Changing a Minibinder at the Surface of a DUF1292 Protein

A tryptophan projecting from a helix is the landmark of this site on the target, a DUF1292 domain-containing protein from Pedobacter. The site also takes in neighbouring strands, their connecting loops and the end of the chain. The binder is a helical protein of 82 residues. Nothing here was measured in a laboratory: structures and binding outcomes alike are computed predictions.

Target sequence: MFLYFLNSRPLPNKKADWMLSIKNRPMESFEIQLLEDHFKIEPLENGLYRILEGENKLGVIYAEADGDQVVWETQDELDYDFVQQIGELITEHNM

Starting binder sequence: SPITLDEFLDLAETAFDKAVEELETMAEAGMSATDLFKLKDKYMEKVYSKANSEEMKQFANQIYNLLQQQVPIIIFEAKKKQ

A model of the two together, with the target as the first chain:
Amino acid sequence: MFLYFLNSRPLPNKKADWMLSIKNRPMESFEIQLLEDHFKIEPLENGLYRILEGENKLGVIYAEADGDQVVWETQDELDYDFVQQIGELITEHNM
Amino acid sequence: SPITLDEFLDLAETAFDKAVEELETMAEAGMSATDLFKLKDKYMEKVYSKANSEEMKQFANQIYNLLQQQVPIIIFEAKKKQ
């Protein structure tokens, strides 16, 4: 009798837990470290990320395709190599 | 015939799982990053087309953000195997 209640379909609370995890995870801020420097990453909507150093908003970056490669882009005045390094750290965090 | 929230959540979960599986398969088969991002958008179009309330749209946005995060990971992992 117990086995008939443990089918492969999620129980209602497990589905609600999955959706709550989805709802919260993309928006949670996290910290990364590049060499000696610490940065806070604020996920925004549509795959955008804000980079902060302390309370200073440095800019917004996002992943883009360049042919066969993923590149990180910004509309702000940020150093290209810095943007790539932060983007790689974001990818590693999301793994 | 409006979809219920439970039906939408089932559809969205299925679409997410299928998207990740296909993106992984196509990345390993050599699909370009450009086409992988387009394929992600194709799956999300299906989810957004069924979102008929603000709550459903908010869930669709969160799923989109997760898939957008997954594409760079999938590409990175596929390149490690090459």

In the starting model, binder helix 1 lies against target Lys15, Trp18 and Met19. Helix 2 meets the target strand and loop from Glu64 to Gln69, while helix 3 reaches from target Met19 and Ile22 across to Val70 and Met95. Each round alters the template, meaning the best design so far, and its changes are carried forward only if predicted binding improves.

Round 1. Against the target, the Ile75→Val form is predicted to perform better than the template. This position on binder helix 3 rests against target Val70 with either side chain, while binder Phe59 loses its contact with target Lys23. Valine keeps the branched, nonpolar character of isoleucine with one carbon fewer, so it may fit more comfortably, although the contacts show no clear cause. Val75 enters the template.

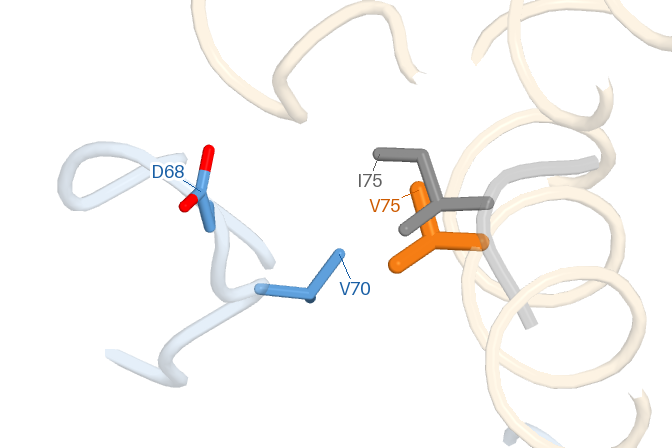
Ile75→Val near target Asp68 and Val70, with the old side chain in gray, the new one in orange and target residues in blue. Only one of the repeated predictions is pictured each time, with dashes for its possible hydrogen bonds; the discussion ignores those that don't recur across predictions.

Round 2. With Glu13→Gln in place, the binder appears to match the template in predicted binding. Both residues lie against target Trp18 from helix 1. Exchanging a carboxylate for an amide removes the charge but preserves the shape, which suggests that this contact does not depend on charge. Glu13 stays.

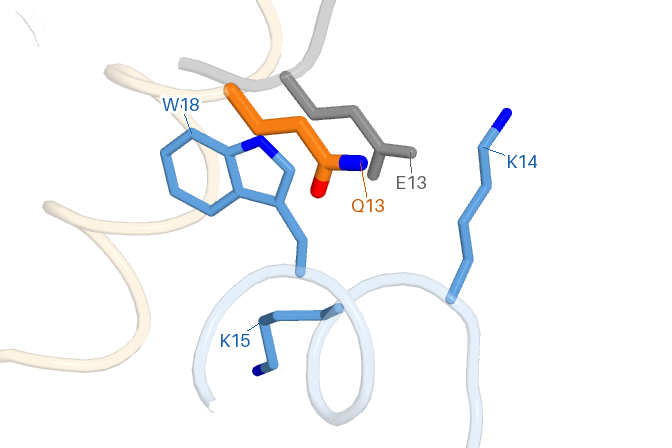
Glu13→Gln beside target Lys14, Lys15 and Trp18.

Round 3. Benchmarked against the template, the Pro72→His variant ranks lower for predicted binding. Pro72, on binder helix 3, sits against target Val70, whereas the histidine variant cannot be placed reliably on the target. A larger, polar ring is plausibly a poor partner for a valine at close quarters. Pro72 is retained.

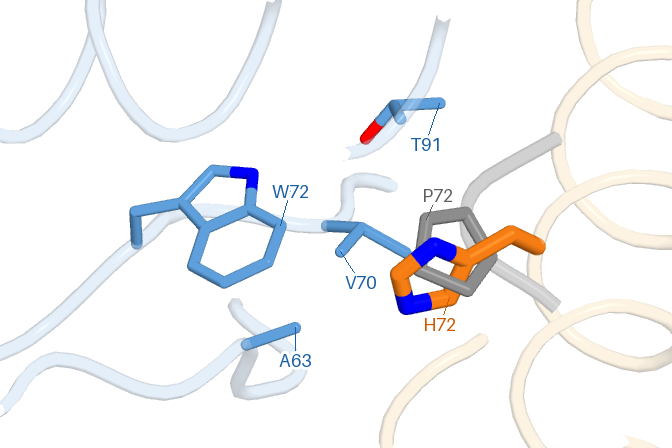
Pro72→His among target Ala63, Val70, Trp72 and Thr91.

Round 4. In the Gln69→Asn + Glu77→Leu variant, modelled recognition of the target is improved over the template. Both changes lie on helix 3. Binder Gln69, hydrogen-bonded to target Tyr49 at the start, only grazes target Pro26, Tyr49 and Asn94 in the current template. The shorter asparagine restores the bond, while position 77 just brushes target Met95 in either form. Elsewhere, binder Leu9 and Leu66 lose their packing against target Met19 and Pro26, respectively. A better-positioned amide is a reasonable explanation, but neither change is tested alone. Both enter the template.

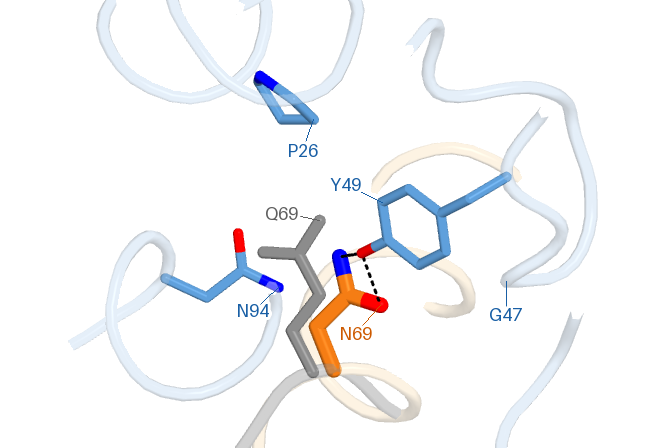
Gln69→Asn with target Pro26, Gly47, Tyr49 and Asn94.

Round 5. The reading on Phe16→Leu is that there is probably no real difference in predicted affinity. Leucine on helix 1 meets target Trp18 as phenylalanine does, although binder Ile63 loses touch with that tryptophan. An aliphatic side chain seems to serve about as well as an aromatic one here. The template keeps Phe16.

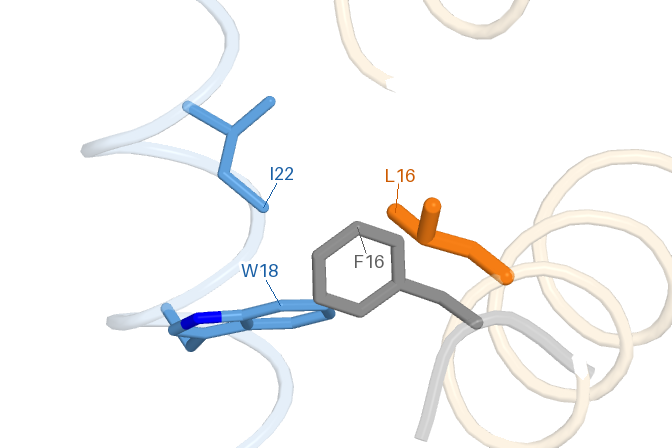
Phe16→Leu next to target Trp18 and Ile22.

Round 6. Phe59→Leu + Ile73→Gln is predicted to give a far poorer binder than the template. On helix 3, position 59 keeps its contact with target Met19, which binder Leu9 now also touches. Gln73 lies against target Asn94 and Met95, like isoleucine, and adds hydrogen bonds to their backbone. Such bonds need not repay the cost of taking an amide out of water, and the smaller Leu59 may also bury less surface. Either change could be responsible, and both are dropped.

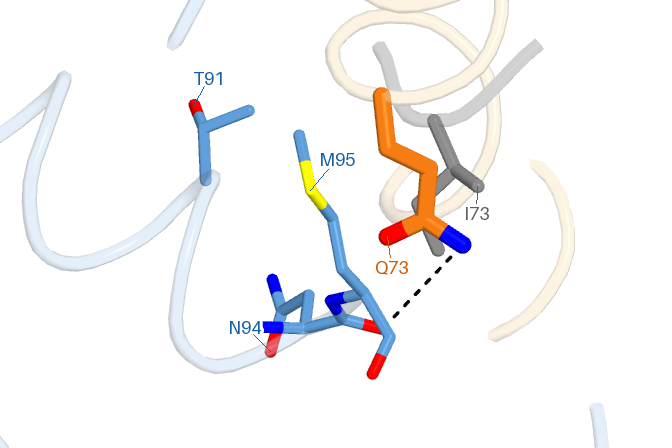
Ile73→Gln beside target Thr91, Asn94 and Met95.

Round 7. Against the target, the Ala33→Lys + Lys79→Glu form is computed to perform far worse than the template. Ala33 on helix 2 makes a main-chain hydrogen bond with target Gly67 and nestles against target Asp68 and Gln69, which Lys79 on helix 3 lightly touches. The variant has no dependable bound arrangement. Lysine may crowd the loop, or glutamate may repel target Asp68, but the effects cannot be separated. Neither change is kept.

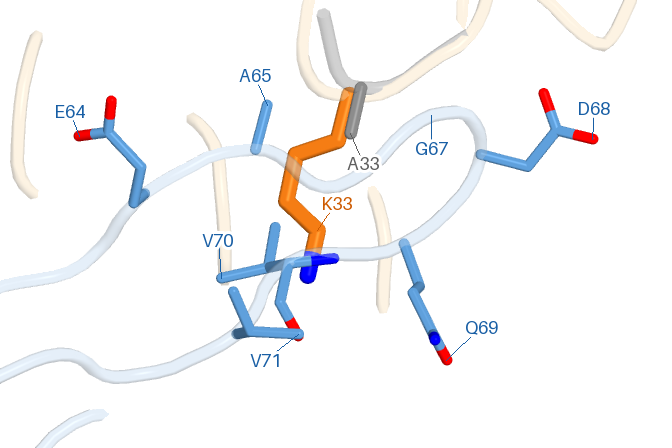
Ala33→Lys, overlaid on the earlier design's pose, with target Glu64, Ala65 and Gly67 through Val71.

Round 8. With Asp10→Thr + Gln68→Asn in place, the binder is expected to underperform the template. Asp10 on helix 1 no longer holds its starting salt bridge to target Lys15 and has no steady partner. Threonine hydrogen-bonds to that lysine, and binder Leu9 gains contact with target Met19. On helix 3, position 68 shifts its faint contacts from target Gly47 and Ala63 to Asn46 and Gly47. The shorter amide may lack useful reach, though these contacts do not settle the cause. The template stands.

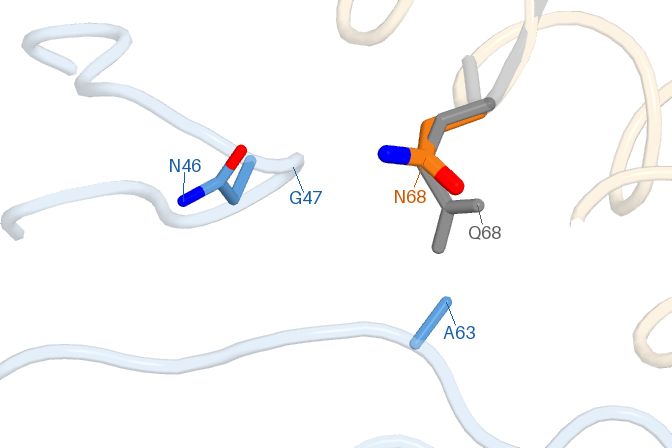
Gln68→Asn near target Asn46, Gly47 and Ala63.

Round 9. Set against the template, the Lys79→Arg variant ranks lower for computed binding. Near the end of helix 3, lysine only skims target Asp68 and Gln69, whereas arginine donates a hydrogen bond to the Asp68 backbone. Binder Leu9 also picks up target Met19. These added contacts leave the decline unexplained, and Lys79 stays.

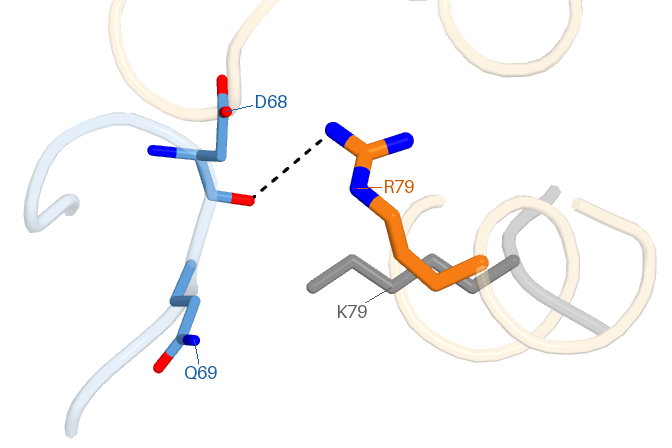
Lys79→Arg alongside target Asp68 and Gln69.

Round 10. In the Gln68→Val variant, predicted recognition of the target is poorer than in the template. Like asparagine, valine grazes target Asn46 and Gly47 but no longer reaches Ala63. Binder Asn65 loses its hydrogen bond to the target Gly47 backbone, while binder Lys79 settles against target Gln69. Both shorter replacements accompany a decline, suggesting that the length of glutamine is useful here. Gln68 is retained.

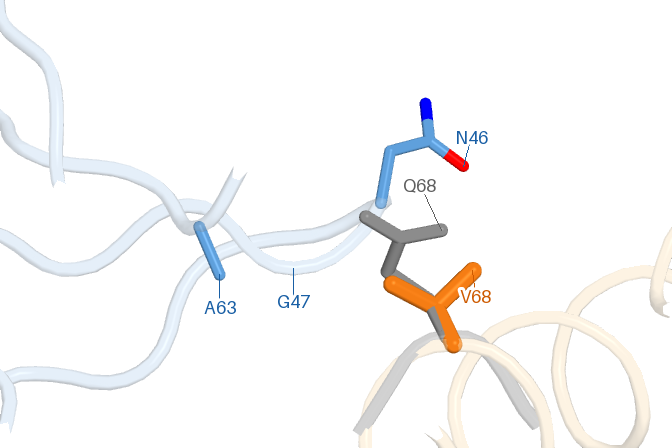
Gln68→Val with target Asn46, Gly47 and Ala63.

Round 11. For Asp10→Glu, the prediction is probably no real difference in affinity. The extra methylene lets this helix 1 residue form a salt bridge with target Lys15, where aspartate has no lasting contact. Surface ion pairs often contribute little because water already solvates both charges well, and that may apply here. Asp10 stays.

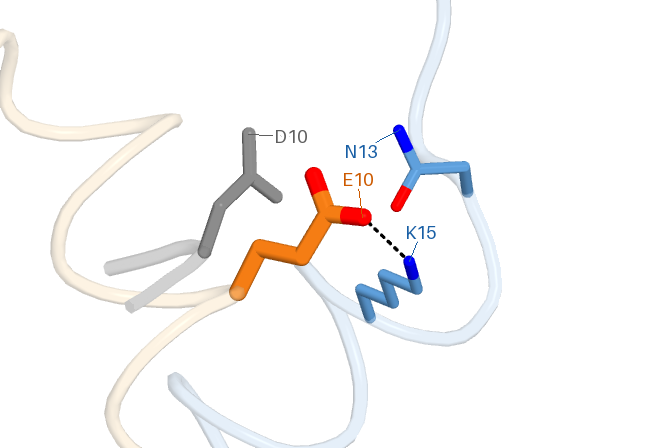
Asp10→Glu near target Asn13 and Lys15.

Round 12. Phe37→Leu likely makes a far poorer binder than the template, according to the prediction. From helix 2, the phenyl ring lies against target strand residues Glu64 and Ala65. With leucine, no trustworthy complex emerges. Because leucine is also nonpolar, the broad, flat shape of the ring is probably what suits this strand. Phe37 is kept.

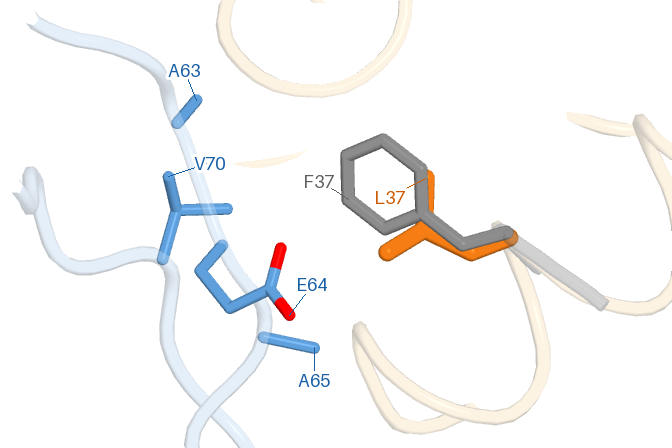
Phe37→Leu beside target Ala63, Glu64, Ala65 and Val70.

Round 13. Against the target, the Val75→Arg form is predicted to perform far worse than the template. Valine makes a nonpolar contact with target Val70, and the arginine variant finds no well-defined position on the target. Together with round 1, this suggests that the site prefers a compact hydrocarbon and accommodates a long, charged chain poorly. Val75 remains.

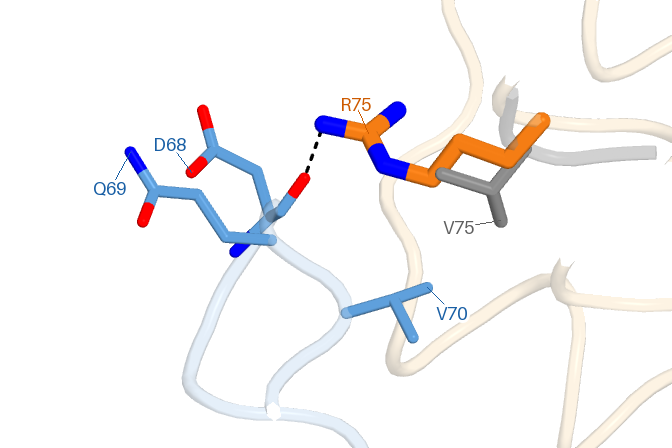
Val75→Arg with target Asp68, Gln69 and Val70.

Round 14. With Ile73→Tyr in place, the binder appears to fall far short of the template in modelled binding. Isoleucine on helix 3 fits against target Asn94 and Met95, but with tyrosine the placement of the binder becomes uncertain. The ring may be too bulky. A preference for an aliphatic side chain would also fit round 6, although glutamine is not tested alone. Ile73 stays.

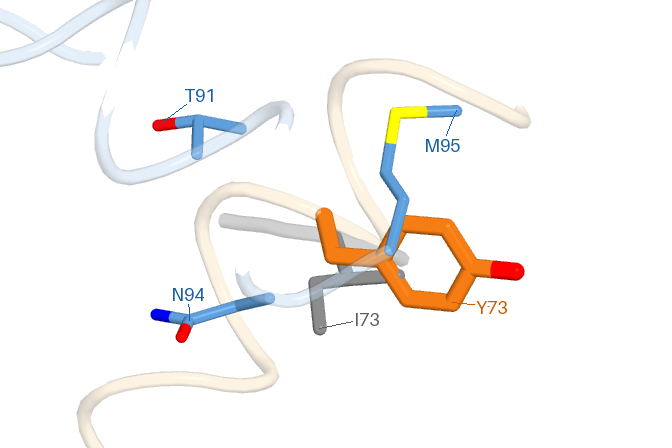
Ile73→Tyr near target Thr91, Asn94 and Met95.

Round 15. Compared with the template, the Phe16→Leu + Ile63→Phe variant ranks lower for predicted binding. Position 16 still meets target Trp18, and position 63 on helix 3 extends its contact from target Trp18 to include Ile22. Since Phe16→Leu alone is about neutral, the loss points to Phe63, by itself or in combination. Its ring may touch more of the target yet fit less well. Both changes are discarded.

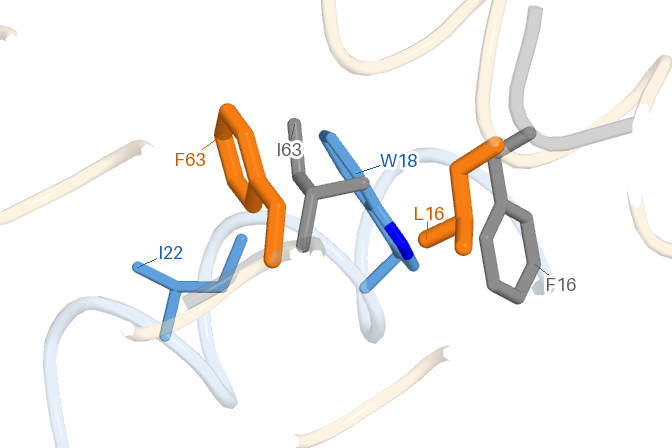
Phe16→Leu + Ile63→Phe around target Trp18 and Ile22.

Round 16. In the Phe37→Val + Asn65→Gln variant, computed recognition of the target is far poorer than in the template. Binder Phe37 covers target Glu64 and Ala65, and Asn65 on helix 3 hydrogen-bonds to the backbone of target Asn46 and Gly47. The variant yields no reliable bound structure. Given round 12, losing the ring could suffice, so the effect of lengthening the amide remains unknown. Neither change is adopted.

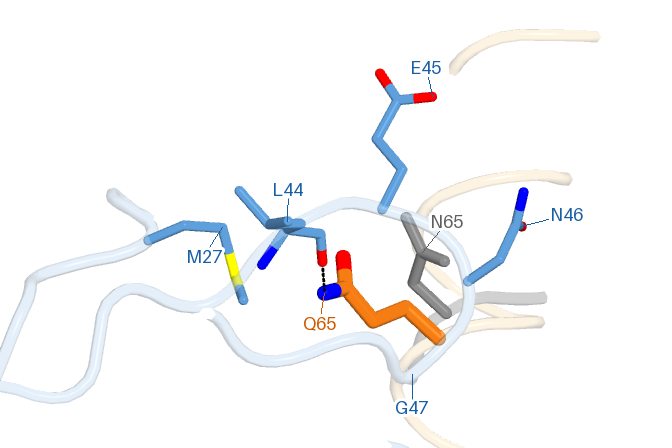
Asn65→Gln among target Met27, Leu44, Glu45, Asn46 and Gly47.

Round 17. The reading on Asp10→Trp + Ala33→Arg is probably a large loss in predicted affinity. Binder Asp10 has no stable contact to give up, whereas Ala33 sits backbone to backbone with target Gly67. Where the variant would bind is unresolved. As in round 7, a long, positive side chain at position 33 may obstruct that close approach, but the bulky tryptophan could also contribute. The template is unchanged.

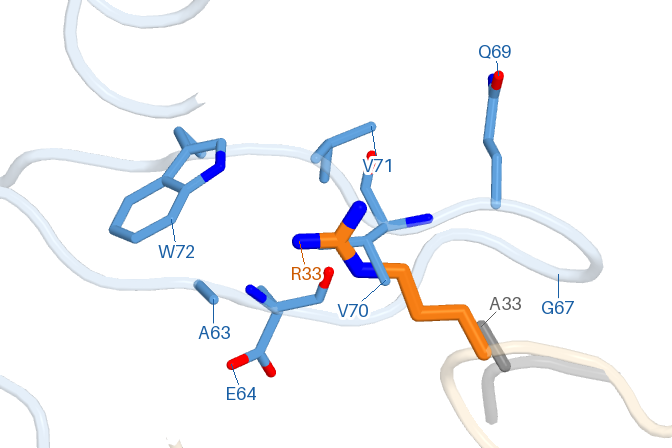
Ala33→Arg, overlaid on the earlier design's pose, with target Ala63, Glu64, Gly67 and Gln69 through Trp72.

Round 18. Leu9→Glu + Phe37→Ile is expected to make a far poorer binder than the template. Leu9 on helix 1 leans on target Lys15, and Phe37 on target Glu64 and Ala65. The variant cannot be positioned with any certainty. The result again fits a need for the ring at position 37, although the new charge at position 9 may share responsibility. Both changes are dropped.

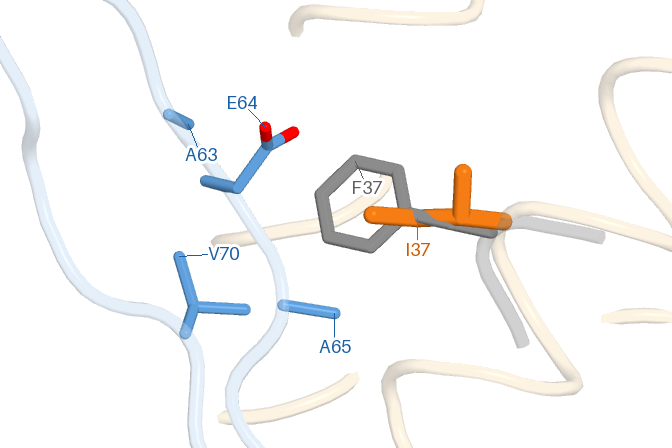
Phe37→Ile next to target Ala63, Glu64, Ala65 and Val70.

Round 19. Against the target, the Pro72→Val form is predicted to perform far better than the template. Valine keeps the contact with target Val70 and adds target Thr91. Binder Phe37 now reaches target Val70, binder Ile63 meets target Ile22, and binder Asn61 hydrogen-bonds to target Glu45. In exchange, binder Leu9 and Ser32 leave target Lys15 and Asp68, respectively, and binder Asn65 loses its bond to the target Asn46 backbone. Valine supplies the backbone NH that proline lacks, without the bulk and polarity of histidine, so it may both fill the site and let helix 3 seat better. Val72 enters the template.

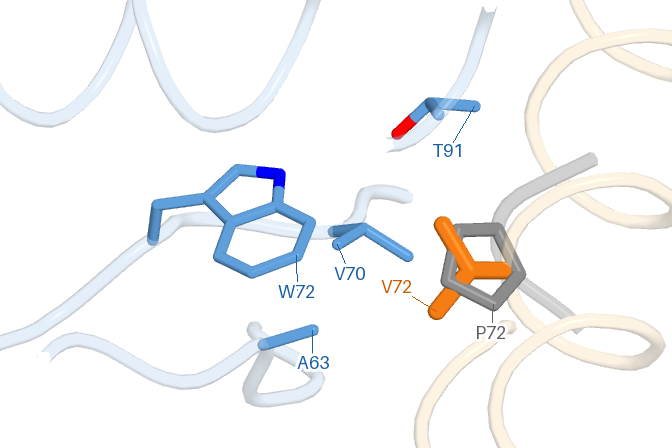
Pro72→Val among target Ala63, Val70, Trp72 and Thr91.

The best design overall carries Gln69→Asn + Pro72→Val + Ile75→Val + Glu77→Leu. Its predicted binding is far better than that of the starting design, and its interface is modelled with confidence.

Final binder sequence: SPITLDEFLDLAETAFDKAVEELETMAEAGMSATDLFKLKDKYMEKVYSKANSEEMKQFANQIYNLLQNQVVIIVFLAKKKQ

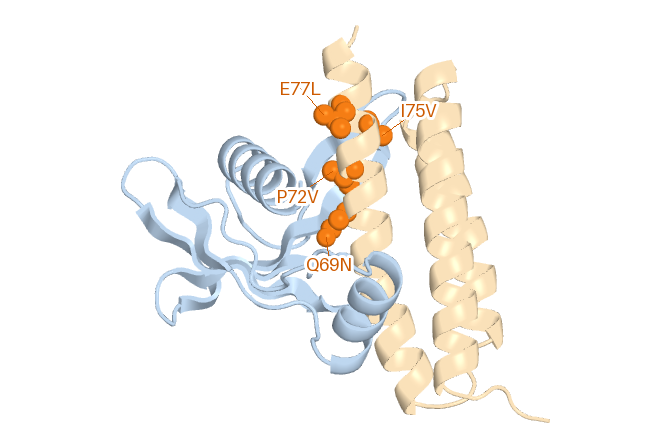
The whole final complex, with the target in pale blue, the binder in pale orange and side chains that differ from the start as orange spheres.

The predictions favor a binder whose helix 3 presents compact, branched, nonpolar side chains: Val72 and Val75 against target Val70, and Ile73 against target Asn94 and Met95. Beside these they favor amides of suitable length. In the final model, binder Asn69 hydrogen-bonds to target Tyr49 and Asn94, binder Gln68 to the backbone of target Ala63, and binder Asn65 to that of target Leu44 and Gly47. On helix 2, they favor the aromatic ring of Phe37 over the target strand and, less certainly, a small residue at position 33 beside target Gly67.

Helix 1 appears more tolerant, since conservative changes at positions 10, 13 and 16 leave predicted binding about the same, even next to target Trp18. What the predictions discourage is a bulky or polar side chain at binder position 72, 73 or 75, an aliphatic replacement for Phe37, a shorter residue at 68, arginine at 79 and, probably, phenylalanine at 63.